# Tuning a Helical Minibinder Against a C_GCAxxG_C_C Family Protein

The target was a C_GCAxxG_C_C family protein from Thermodesulfobacteriota, or possibly one domain of it.

Target sequence: MTTQTDGQETINIEEAGERAASYFGEGYHCAEAVVAAFFESLGDDPTEAVAHATPFGGGFGKSFDDACGVLSGSMIAIGHVCGRRQRGDSWDRPAEFGAAIRQLFIDRHNTSNCGILRERFGEEQMTECRKLVHEGTVALLRMYREGNSA

Starting minibinder, 93 residues: NNNYGKTPQGQKELKEFKKEYKEYKKQMKAYHRAYKGSGDKLGEEDAKKLERALKKLERMLKKGLHNKEDFQEADMLLHWAKKLLQRLKKRLQ

A model of the two together, with the target as the first chain:
């Protein structure tokens, strides 16, 4: 295994969380913000992945039901780093990562549902959803680093 | 960044937001008033949430929508208020 170097092994996870939070409200919704910050932290171009994240705002398609965009964005990010590249390959690793990030979110918030969360947050939902974006990006990068230990 | 609301794109977005808000505002106020003091605890709770959303939206519009964050927050609040309105409507049907 190559020795750890400063660029990739010293990702500033708190800075990435702050960057994701700054994107939320500056042209990106929750799923897009998570994806953009995650890709950038790895030195990768987020453009195509952000486009795939776009329909996951306001739950699915602004339904205000279904998964919080932090989780949807996390699934896209997980697919980027360990998704199948050939039909028939095992999908155990991405499934395990996705399940872990989902379970952590539910342990912290008692739901994954955009609508339930926004009802809890009420008129402060912009501020509170920004906190979810920050928290979720940090958690995602930490789990990625731990799962990628050499 | 605080100048987005003054750009042609920002002004177009503000005009579209105000048009949409106007479509719903009268109904939202009427349903809030209908449930205030009604004794329907769940309806009164939704009506209070609707009132808080409308007050924040009015405050934001009075200050003006200046940057993209302002527009996103206004959109989120309006979507939430519309959901509350639909719930209140269903309780009367």
């Amino acid at each position: 295994m190559t020795t750890q170097t400063d660029g990739q092994e010293t990702i500033n996870i708190e800075e990435a969380g702050e960057r994701a939070a700054s994107y939320f409200g500056e042209g990106y919704h929750c799923a897009e913000a998570v994806v953009a910050a995650f890709f950038e932290s790895l030195g990768d171009d987020p453009t195509e992945a952000v486009a795939h994240a776009t329909p996951f705002g306001g739950g699915f398609g602004k339904s205000f039901d279904d998964a919080c965009g932090v989780l949807s964005g996390s699934m896209i990010a997980i697919g980027h780093v360990c998704g199948r590249r050939q039909r028939g390959d095992s999908w155990d690793r991405p499934a395990e990562f996705g399940a872990a990030i989902r379970q952590l979110f539910i342990d912290r918030h008692n739901t994954s549902n955009c609508g339930i969360l926004r009802e809890r947050f009420g008129e402060e939902q912009m501020t509170e959803c920004r906190k979810l974006v920050h928290e979720g990006t940090v958690a995602l990068l930490r789990m990625y680093r731990e799962g990628n230990s050499a | 960044n605080n100048n987005y609301g003054k750009t042609p794109q920002g002004q177009k977005e503000l005009k579209e937001f105000k048009k949409e808000y106007k479509e719903y505002k009268k109904q939202m106020k009427a349903y809030h008033r209908a449930y205030k003091g009604s004794g329907d605890k769940l309806g009164e709770e939704d009506a209070k949430k609707l009132e808080r959303a409308l007050k924040k939206l009015e405050r934001m519009l009075k200050k003006g929508l200046h940057n993209k964050e302002d527009f996103q927050e206004a959109d989120m609040l309006l979507h939430w208020a519309k959901k509350l309105l639909q719930r209140l409507k269903k309780r009367l049907q």

The site comprised target loops around Gly25 and Phe64, together with a partly helical stretch from Arg118 to Arg130 that included Met126 and the acidic Glu119, Glu123 and Glu124. The binder faced it with its second and third helices.

All complexes here were modeled, and all binding outcomes were predicted from them, not measured. Each step altered the best design so far, called the template, and changes were carried forward only if they improved on it.

## Around the acidic stretch

Step 1 made the change W80Y in helix 3, where the binder's Trp80 had hydrogen-bonded to target Glu119 and rested against Gly122 and Glu123. With W80Y, the predicted interaction was essentially undisturbed, and the template stayed. Tyrosine lay against target Phe64, Glu119, Gly122 and Gln125, while the hydrogen bond and binder Lys49's salt bridge to target Glu119 disappeared. The new packing may have offset those losses.

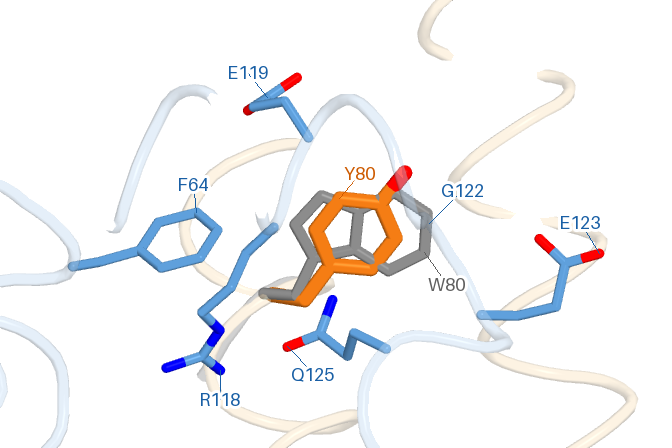
W80Y is shown with the old side chain in gray, the new one in orange, and target residues including Phe64, Glu119, Gly122 and Gln125 in blue. In every panel, a dashed line is a polar contact in that particular model; the text follows the consensus of the predictions, so the two can differ.

Step 2 tried K56R in helix 2. The lysine had touched target Glu123, hydrogen-bonded to its backbone and formed a salt bridge with Glu124. Introducing K56R gave no real shift in predicted binding, so it was not kept. Arginine preserved only the salt bridge, but binder Trp80 and Lys83 now reached target Phe64, perhaps in compensation.

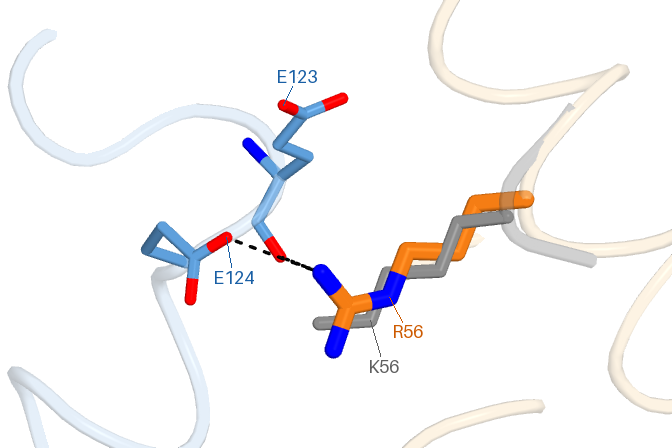
K56R is shown beside target Glu123 and Glu124.

Step 3, E45K, reversed the charge of a helix 2 residue with no lasting target contact. By prediction, E45K likely favored complex formation, and it entered the template. Lys45 found no steady partner either, so direct contacts did not explain the gain. A more positive binder may have suited the acidic stretch at longer range.

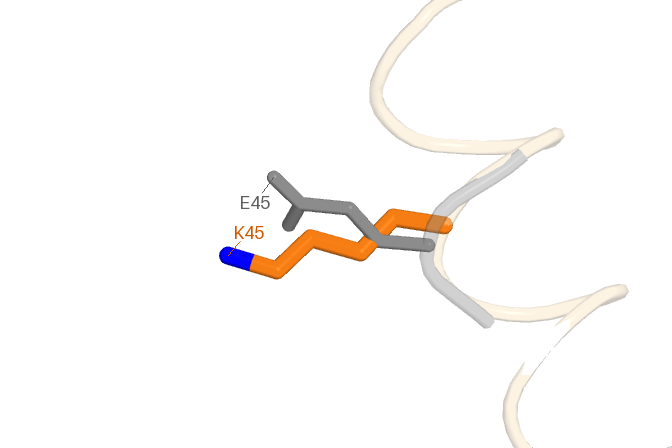
E45K is shown with no target residue near enough to draw.

Step 4 combined E73D and L77F in helix 3. Binder Glu73 had leaned on target Met126, and Leu77 on target Glu123. Built from the template, this variant was predicted to be by far the weaker binder and was discarded. It could not be placed reliably on the target. A shorter acid might have lost packing, or a bulky ring might have crowded the interface.

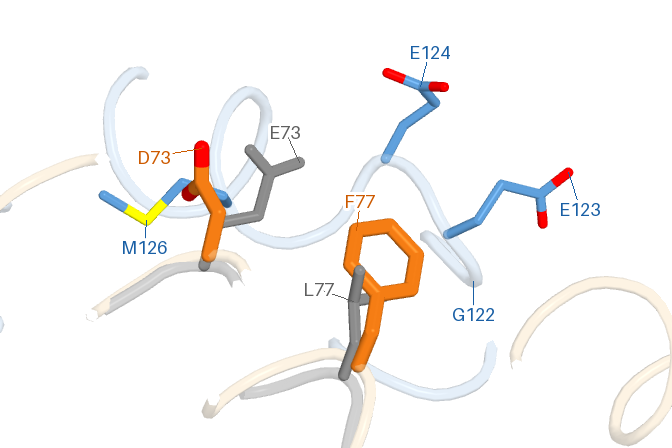
E73D and L77F are overlaid on the template's pose near target Gly122, Glu123, Glu124 and Met126.

Step 5 paired L77F with R52V in helix 2. Both original residues had touched target Glu123, with Arg52 also forming a salt bridge to it. Due to this pair, the predicted interaction was severely undermined, and the template stood. No dependable binding geometry emerged. The recurrence of Phe77 cast suspicion on it, although removing the arginine's charge could also have been responsible.

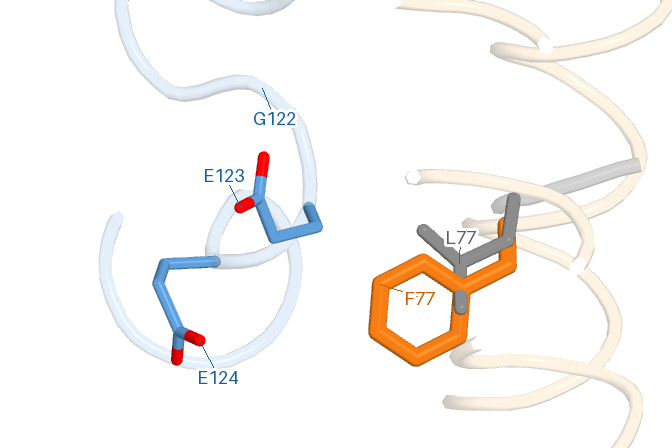
L77F is superimposed on the template's pose beside target Gly122, Glu123 and Glu124.

## Along the face of helix 3

Step 6 made E73R and H79N. Binder Glu73 had contacted target Met126, while His79 lay against target Phe64 and hydrogen-bonded to the backbone of Lys62. Introducing both brought a steep decline in predicted binding, and neither was retained. The binder's placement was uncertain, and the effect of reversing a charge could not be separated from that of removing a ring.

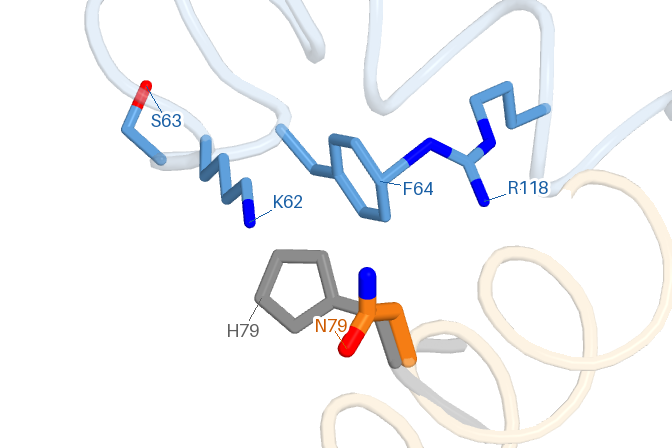
H79N is overlaid on the template's pose near target Lys62, Ser63, Phe64 and Arg118.

Step 7 joined Q72N with L77K. Binder Gln72 had hydrogen-bonded to the backbone of target Gly25 and nestled against Gly25 and Met126, while Leu77 met target Glu123. The pair was predicted to disfavor complex formation strongly and was dropped. Although lysine might seem suited to an acidic neighborhood, no trustworthy arrangement was found, and neither change could be blamed alone.

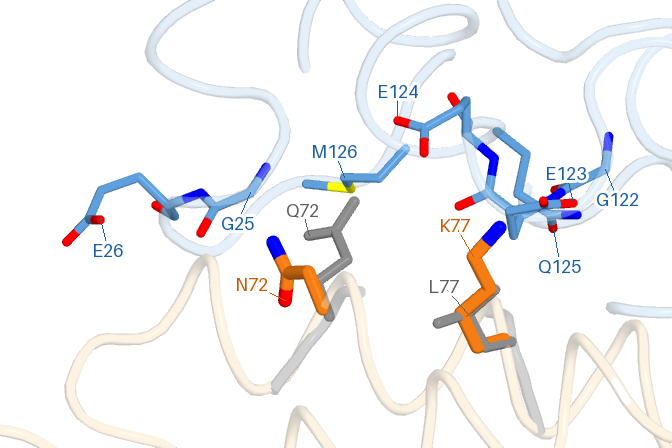
Q72N and L77K are laid onto the template's pose near target residues including Gly25, Glu123 and Met126.

Step 8 tested K83L. In the template, binder Lys83 had hydrogen-bonded to the backbone of target Ser63 and touched Phe64. The K83L variant was computed to be the weaker binder and was set aside. Leucine made no persistent contact, and binder Trp80 lost touch with target Glu123. Lysine's reach and polar tip probably served this loop better than a shorter, branched hydrocarbon.

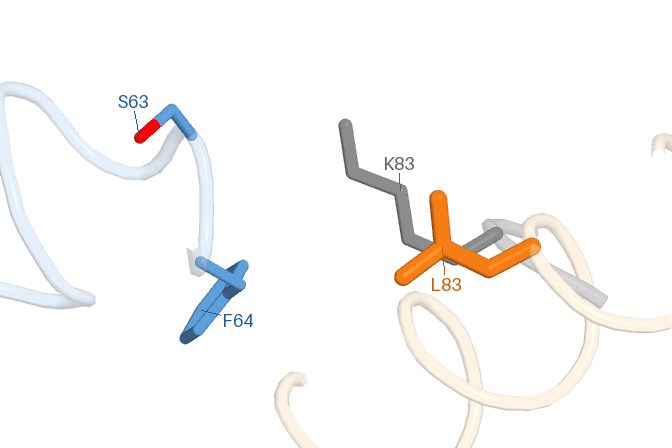
K83L is shown next to target Ser63 and Phe64.

Step 9, E69D, shortened a binder glutamate that had formed a salt bridge with target Arg130 and a backbone-to-backbone hydrogen bond with Gly25. Due to E69D, the modeled interaction was greatly undermined, and glutamate stayed. Aspartate nevertheless kept both contacts. Elsewhere, binder His79 lost its hydrogen bond to target Lys62, and binder Asp46 no longer sat near the like-charged target Glu119. The shorter chain may have pulled the helix out of position, but the contacts did not explain so large a decline.

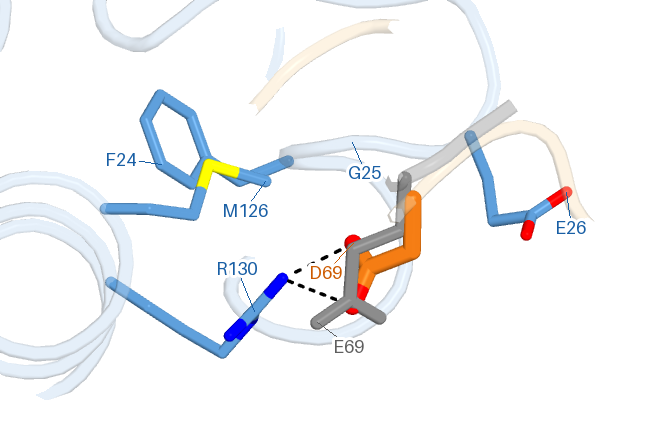
E69D is shown with target residues including Gly25, Met126 and Arg130.

Step 10 made H79Q, replacing the histidine that had engaged target Phe64 and the backbone of Lys62. Introducing it lowered predicted binding, so the template was unchanged. Glutamine still touched Phe64 but lacked the hydrogen bond. The rigid histidine ring may have fitted this loop better than a flexible amide.

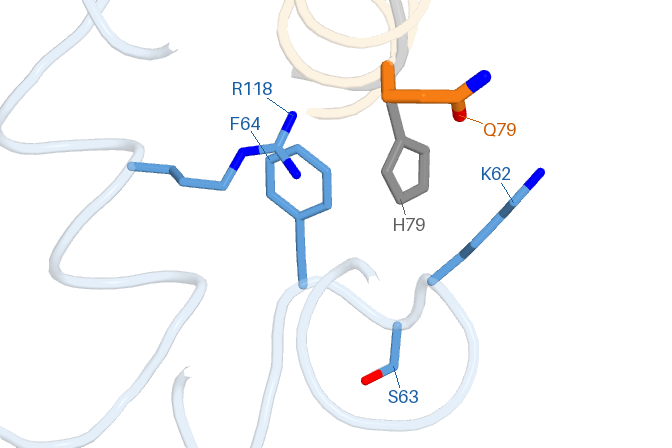
H79Q is shown facing target Lys62, Ser63, Phe64 and Arg118.

## Across helices 2 and 3

Step 11 combined R52Y and E73Q. Binder Arg52 had packed and paired its charge with target Glu123, and Glu73 had rested on target Met126. Together the changes were predicted to disfavor complex formation heavily, and both were dropped. The modeling yielded no convincing complex. As in step 5, losing the arginine's salt bridge was a plausible cause, but it was not tested alone.

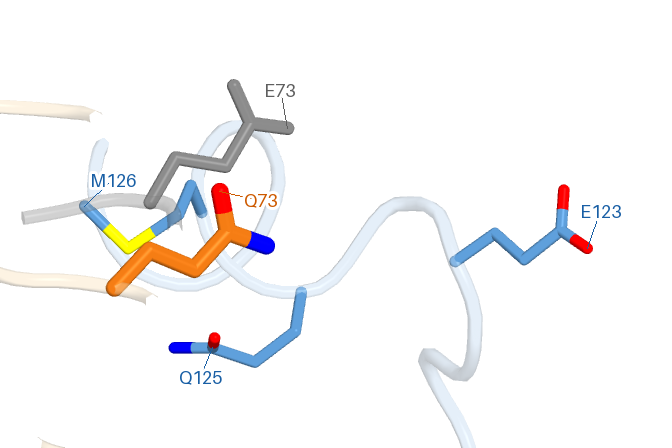
E73Q is shown near target Glu123, Gln125 and Met126.

Step 12 made Q72M and R87F. Binder Gln72 had contacted target Gly25 and Met126, and Arg87 had formed a salt bridge with target Glu119. The resulting variant was predicted to be weaker than the template and was not kept. Met72 settled against target Phe24, Gly25, His29 and Met126, whereas Phe87 had no stable partner. Binder Lys49 and Glu69 gained packing, but Lys83 lost its hydrogen bond to target Ser63. The lost polar contacts may have outweighed the added packing.

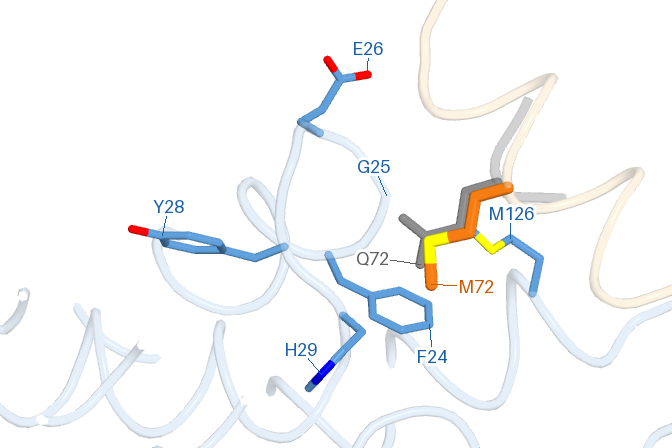
Q72M is shown among target residues including Phe24, Gly25, His29 and Met126.

Step 13 paired K56E with K68L. Binder Lys56 had engaged target Glu123 and Glu124, while Lys68, in helix 3, lay against target Glu26. Due to these changes, the predicted interaction was badly undermined, and both lysines stayed. The binder had no well-defined position. Repulsion between its new Glu56 and the target's glutamates was a reasonable explanation, though K68L also removed a positive charge near an acid.

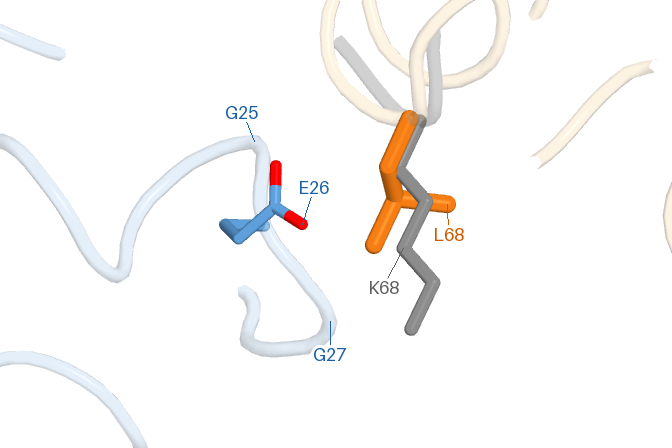
K68L is overlaid on the template's pose beside target Gly25, Glu26 and Gly27.

Step 14, G43A, added a methyl group at a helix 2 position that had made no regular target contact. Introducing G43A improved predicted binding, and it joined E45K in the template. Ala43 did not engage the target either. However, binder Asp75 gained a salt bridge with target Lys62, and binder Asp46 was no longer close to target Glu119. Alanine favors helices more than glycine does, so it may have acted by steadying helix 2.

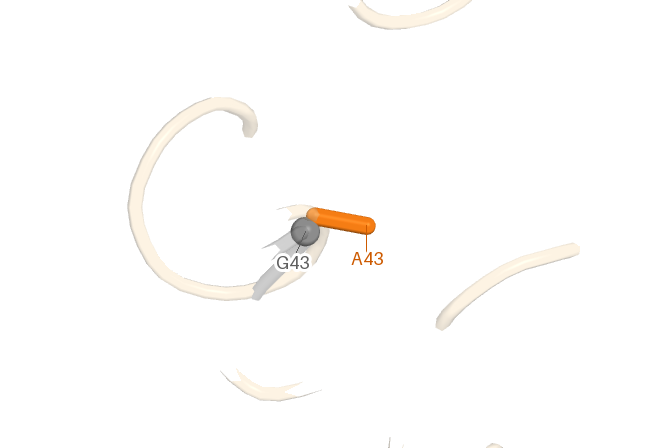
G43A is shown with no target residue within drawing distance.

## Between the Gly25 loop and Met126 of the target

Step 15 tested Q72N alone, shortening the glutamine that had hydrogen-bonded to target Gly25 and packed against it and Met126. By prediction, Q72N strongly disfavored complex formation, and it was rejected. No reliable placement emerged. Asparagine kept the amide chemistry, which suggested that side-chain length mattered here. This change might also have sufficed to produce the result of step 7.

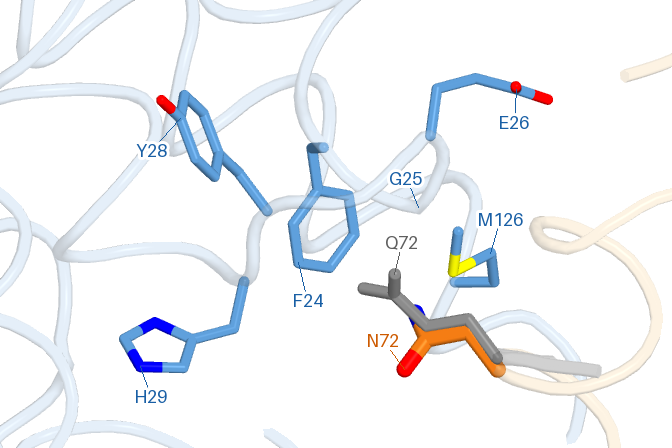
Q72N is shown near target residues including Phe24, Gly25 and Met126.

Step 16 made E69K. Binder Glu69 had touched target Gly25, bonded to its backbone and paired with Arg130. Built from the template, the E69K variant was predicted to be much the weaker binder and was discarded. Lysine kept the Gly25 contacts and reached target Glu26 and Met126, but the salt bridge vanished. Binder Asp75 and His79 also let go of target Lys62. Taken with E69D, this suggested that the position needed both glutamate's charge and its length.

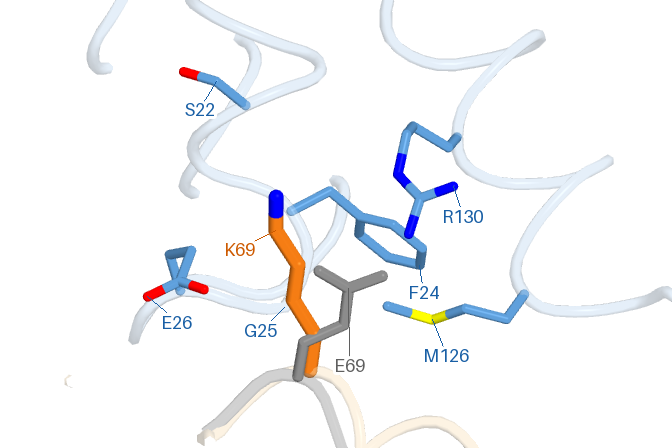
E69K is shown with target residues including Gly25, Glu26, Met126 and Arg130.

Step 17, Q72E, put an acid of similar size in place of the amide that had contacted target Gly25 and Met126. Due to Q72E, the computed interaction was sharply undermined, and the template stood. Glu72 retained the packing but lost the hydrogen bond. Binder Met76 parted from target Phe24, and His79 from target Lys62. A negative charge was probably costly so near backbone carbonyls and target Glu26.

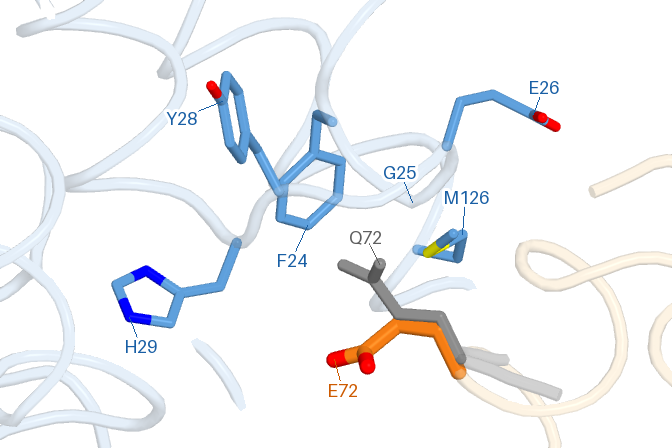
Q72E is shown beside target residues including Gly25, Glu26 and Met126.

Step 18 combined Y35F with Q72M. Binder Tyr35, in helix 1, had made no sustained target contact, while Gln72 had spanned target Gly25 and Met126. Introducing the pair improved predicted binding, and both changes were kept. Phe35 still lacked a target partner, whereas Met72 fitted against target Phe24, His29 and Met126. Binder Trp80 gained contact with target Arg118. Binder Met76 reached target Phe64 but gave up Phe24, Cys129 and a hydrogen bond to Arg118. Nonpolar packing by Met72 may have repaid the lost hydrogen bond to target Gly25, which would point to R87F as the liability in step 12. However, none of these changes was tested alone.

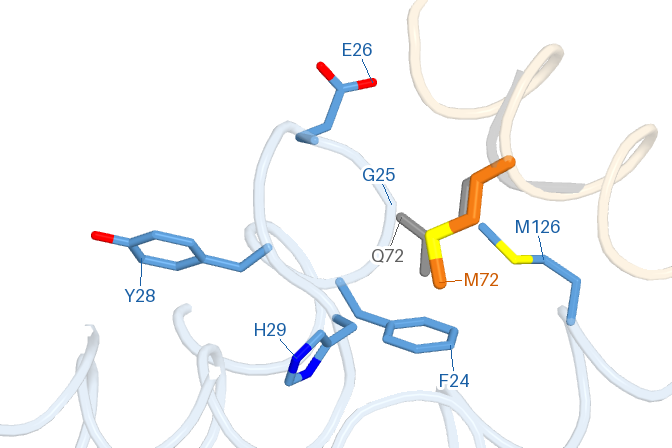
Q72M is shown against target residues including Phe24, His29 and Met126.

## The interface as a whole

The best design carried Y35F, G43A, E45K and Q72M. It was predicted to bind far better than the starting design, and its interface was modeled with confidence.

Final sequence: NNNYGKTPQGQKELKEFKKEYKEYKKQMKAYHRAFKGSGDKLAEKDAKKLERALKKLERMLKKGLHNKEDFMEADMLLHWAKKLLQRLKKRLQ

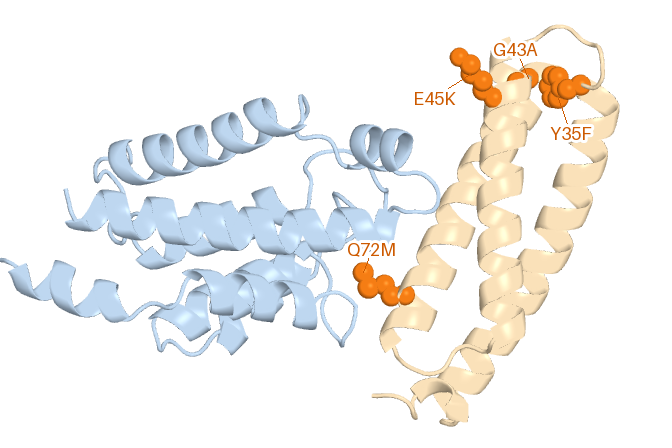
The final complex is shown with the target in pale blue, the binder in pale orange, and side chains that differ from the start as orange spheres.

The predictions favored a binder that met the target's acidic stretch with positive charge: Lys49 and Arg87 for target Glu119, Arg52 for target Glu123, and lysine or arginine at binder position 56 for target Glu124. Away from direct contact, they favored lysine at 45 and helix-forming alanine at 43.

Helix 3 carried most of the packing, through binder positions 72, 73, 76, 77, 79 and 80. Here the models preferred a long, uncharged side chain at 72, glutamate at 69 opposite target Arg130, and histidine at 79 and lysine at 83 beside the target's Phe64 loop. Either tryptophan or tyrosine served at 80.

The predictions argued against shortening binder residues 69 or 72, reversing the charge at 69, or placing an acid at 72. Replacing Arg52, Lys68, Glu73, Leu77 or Arg87, or making position 56 acidic, also looked risky, although that evidence came only from paired changes.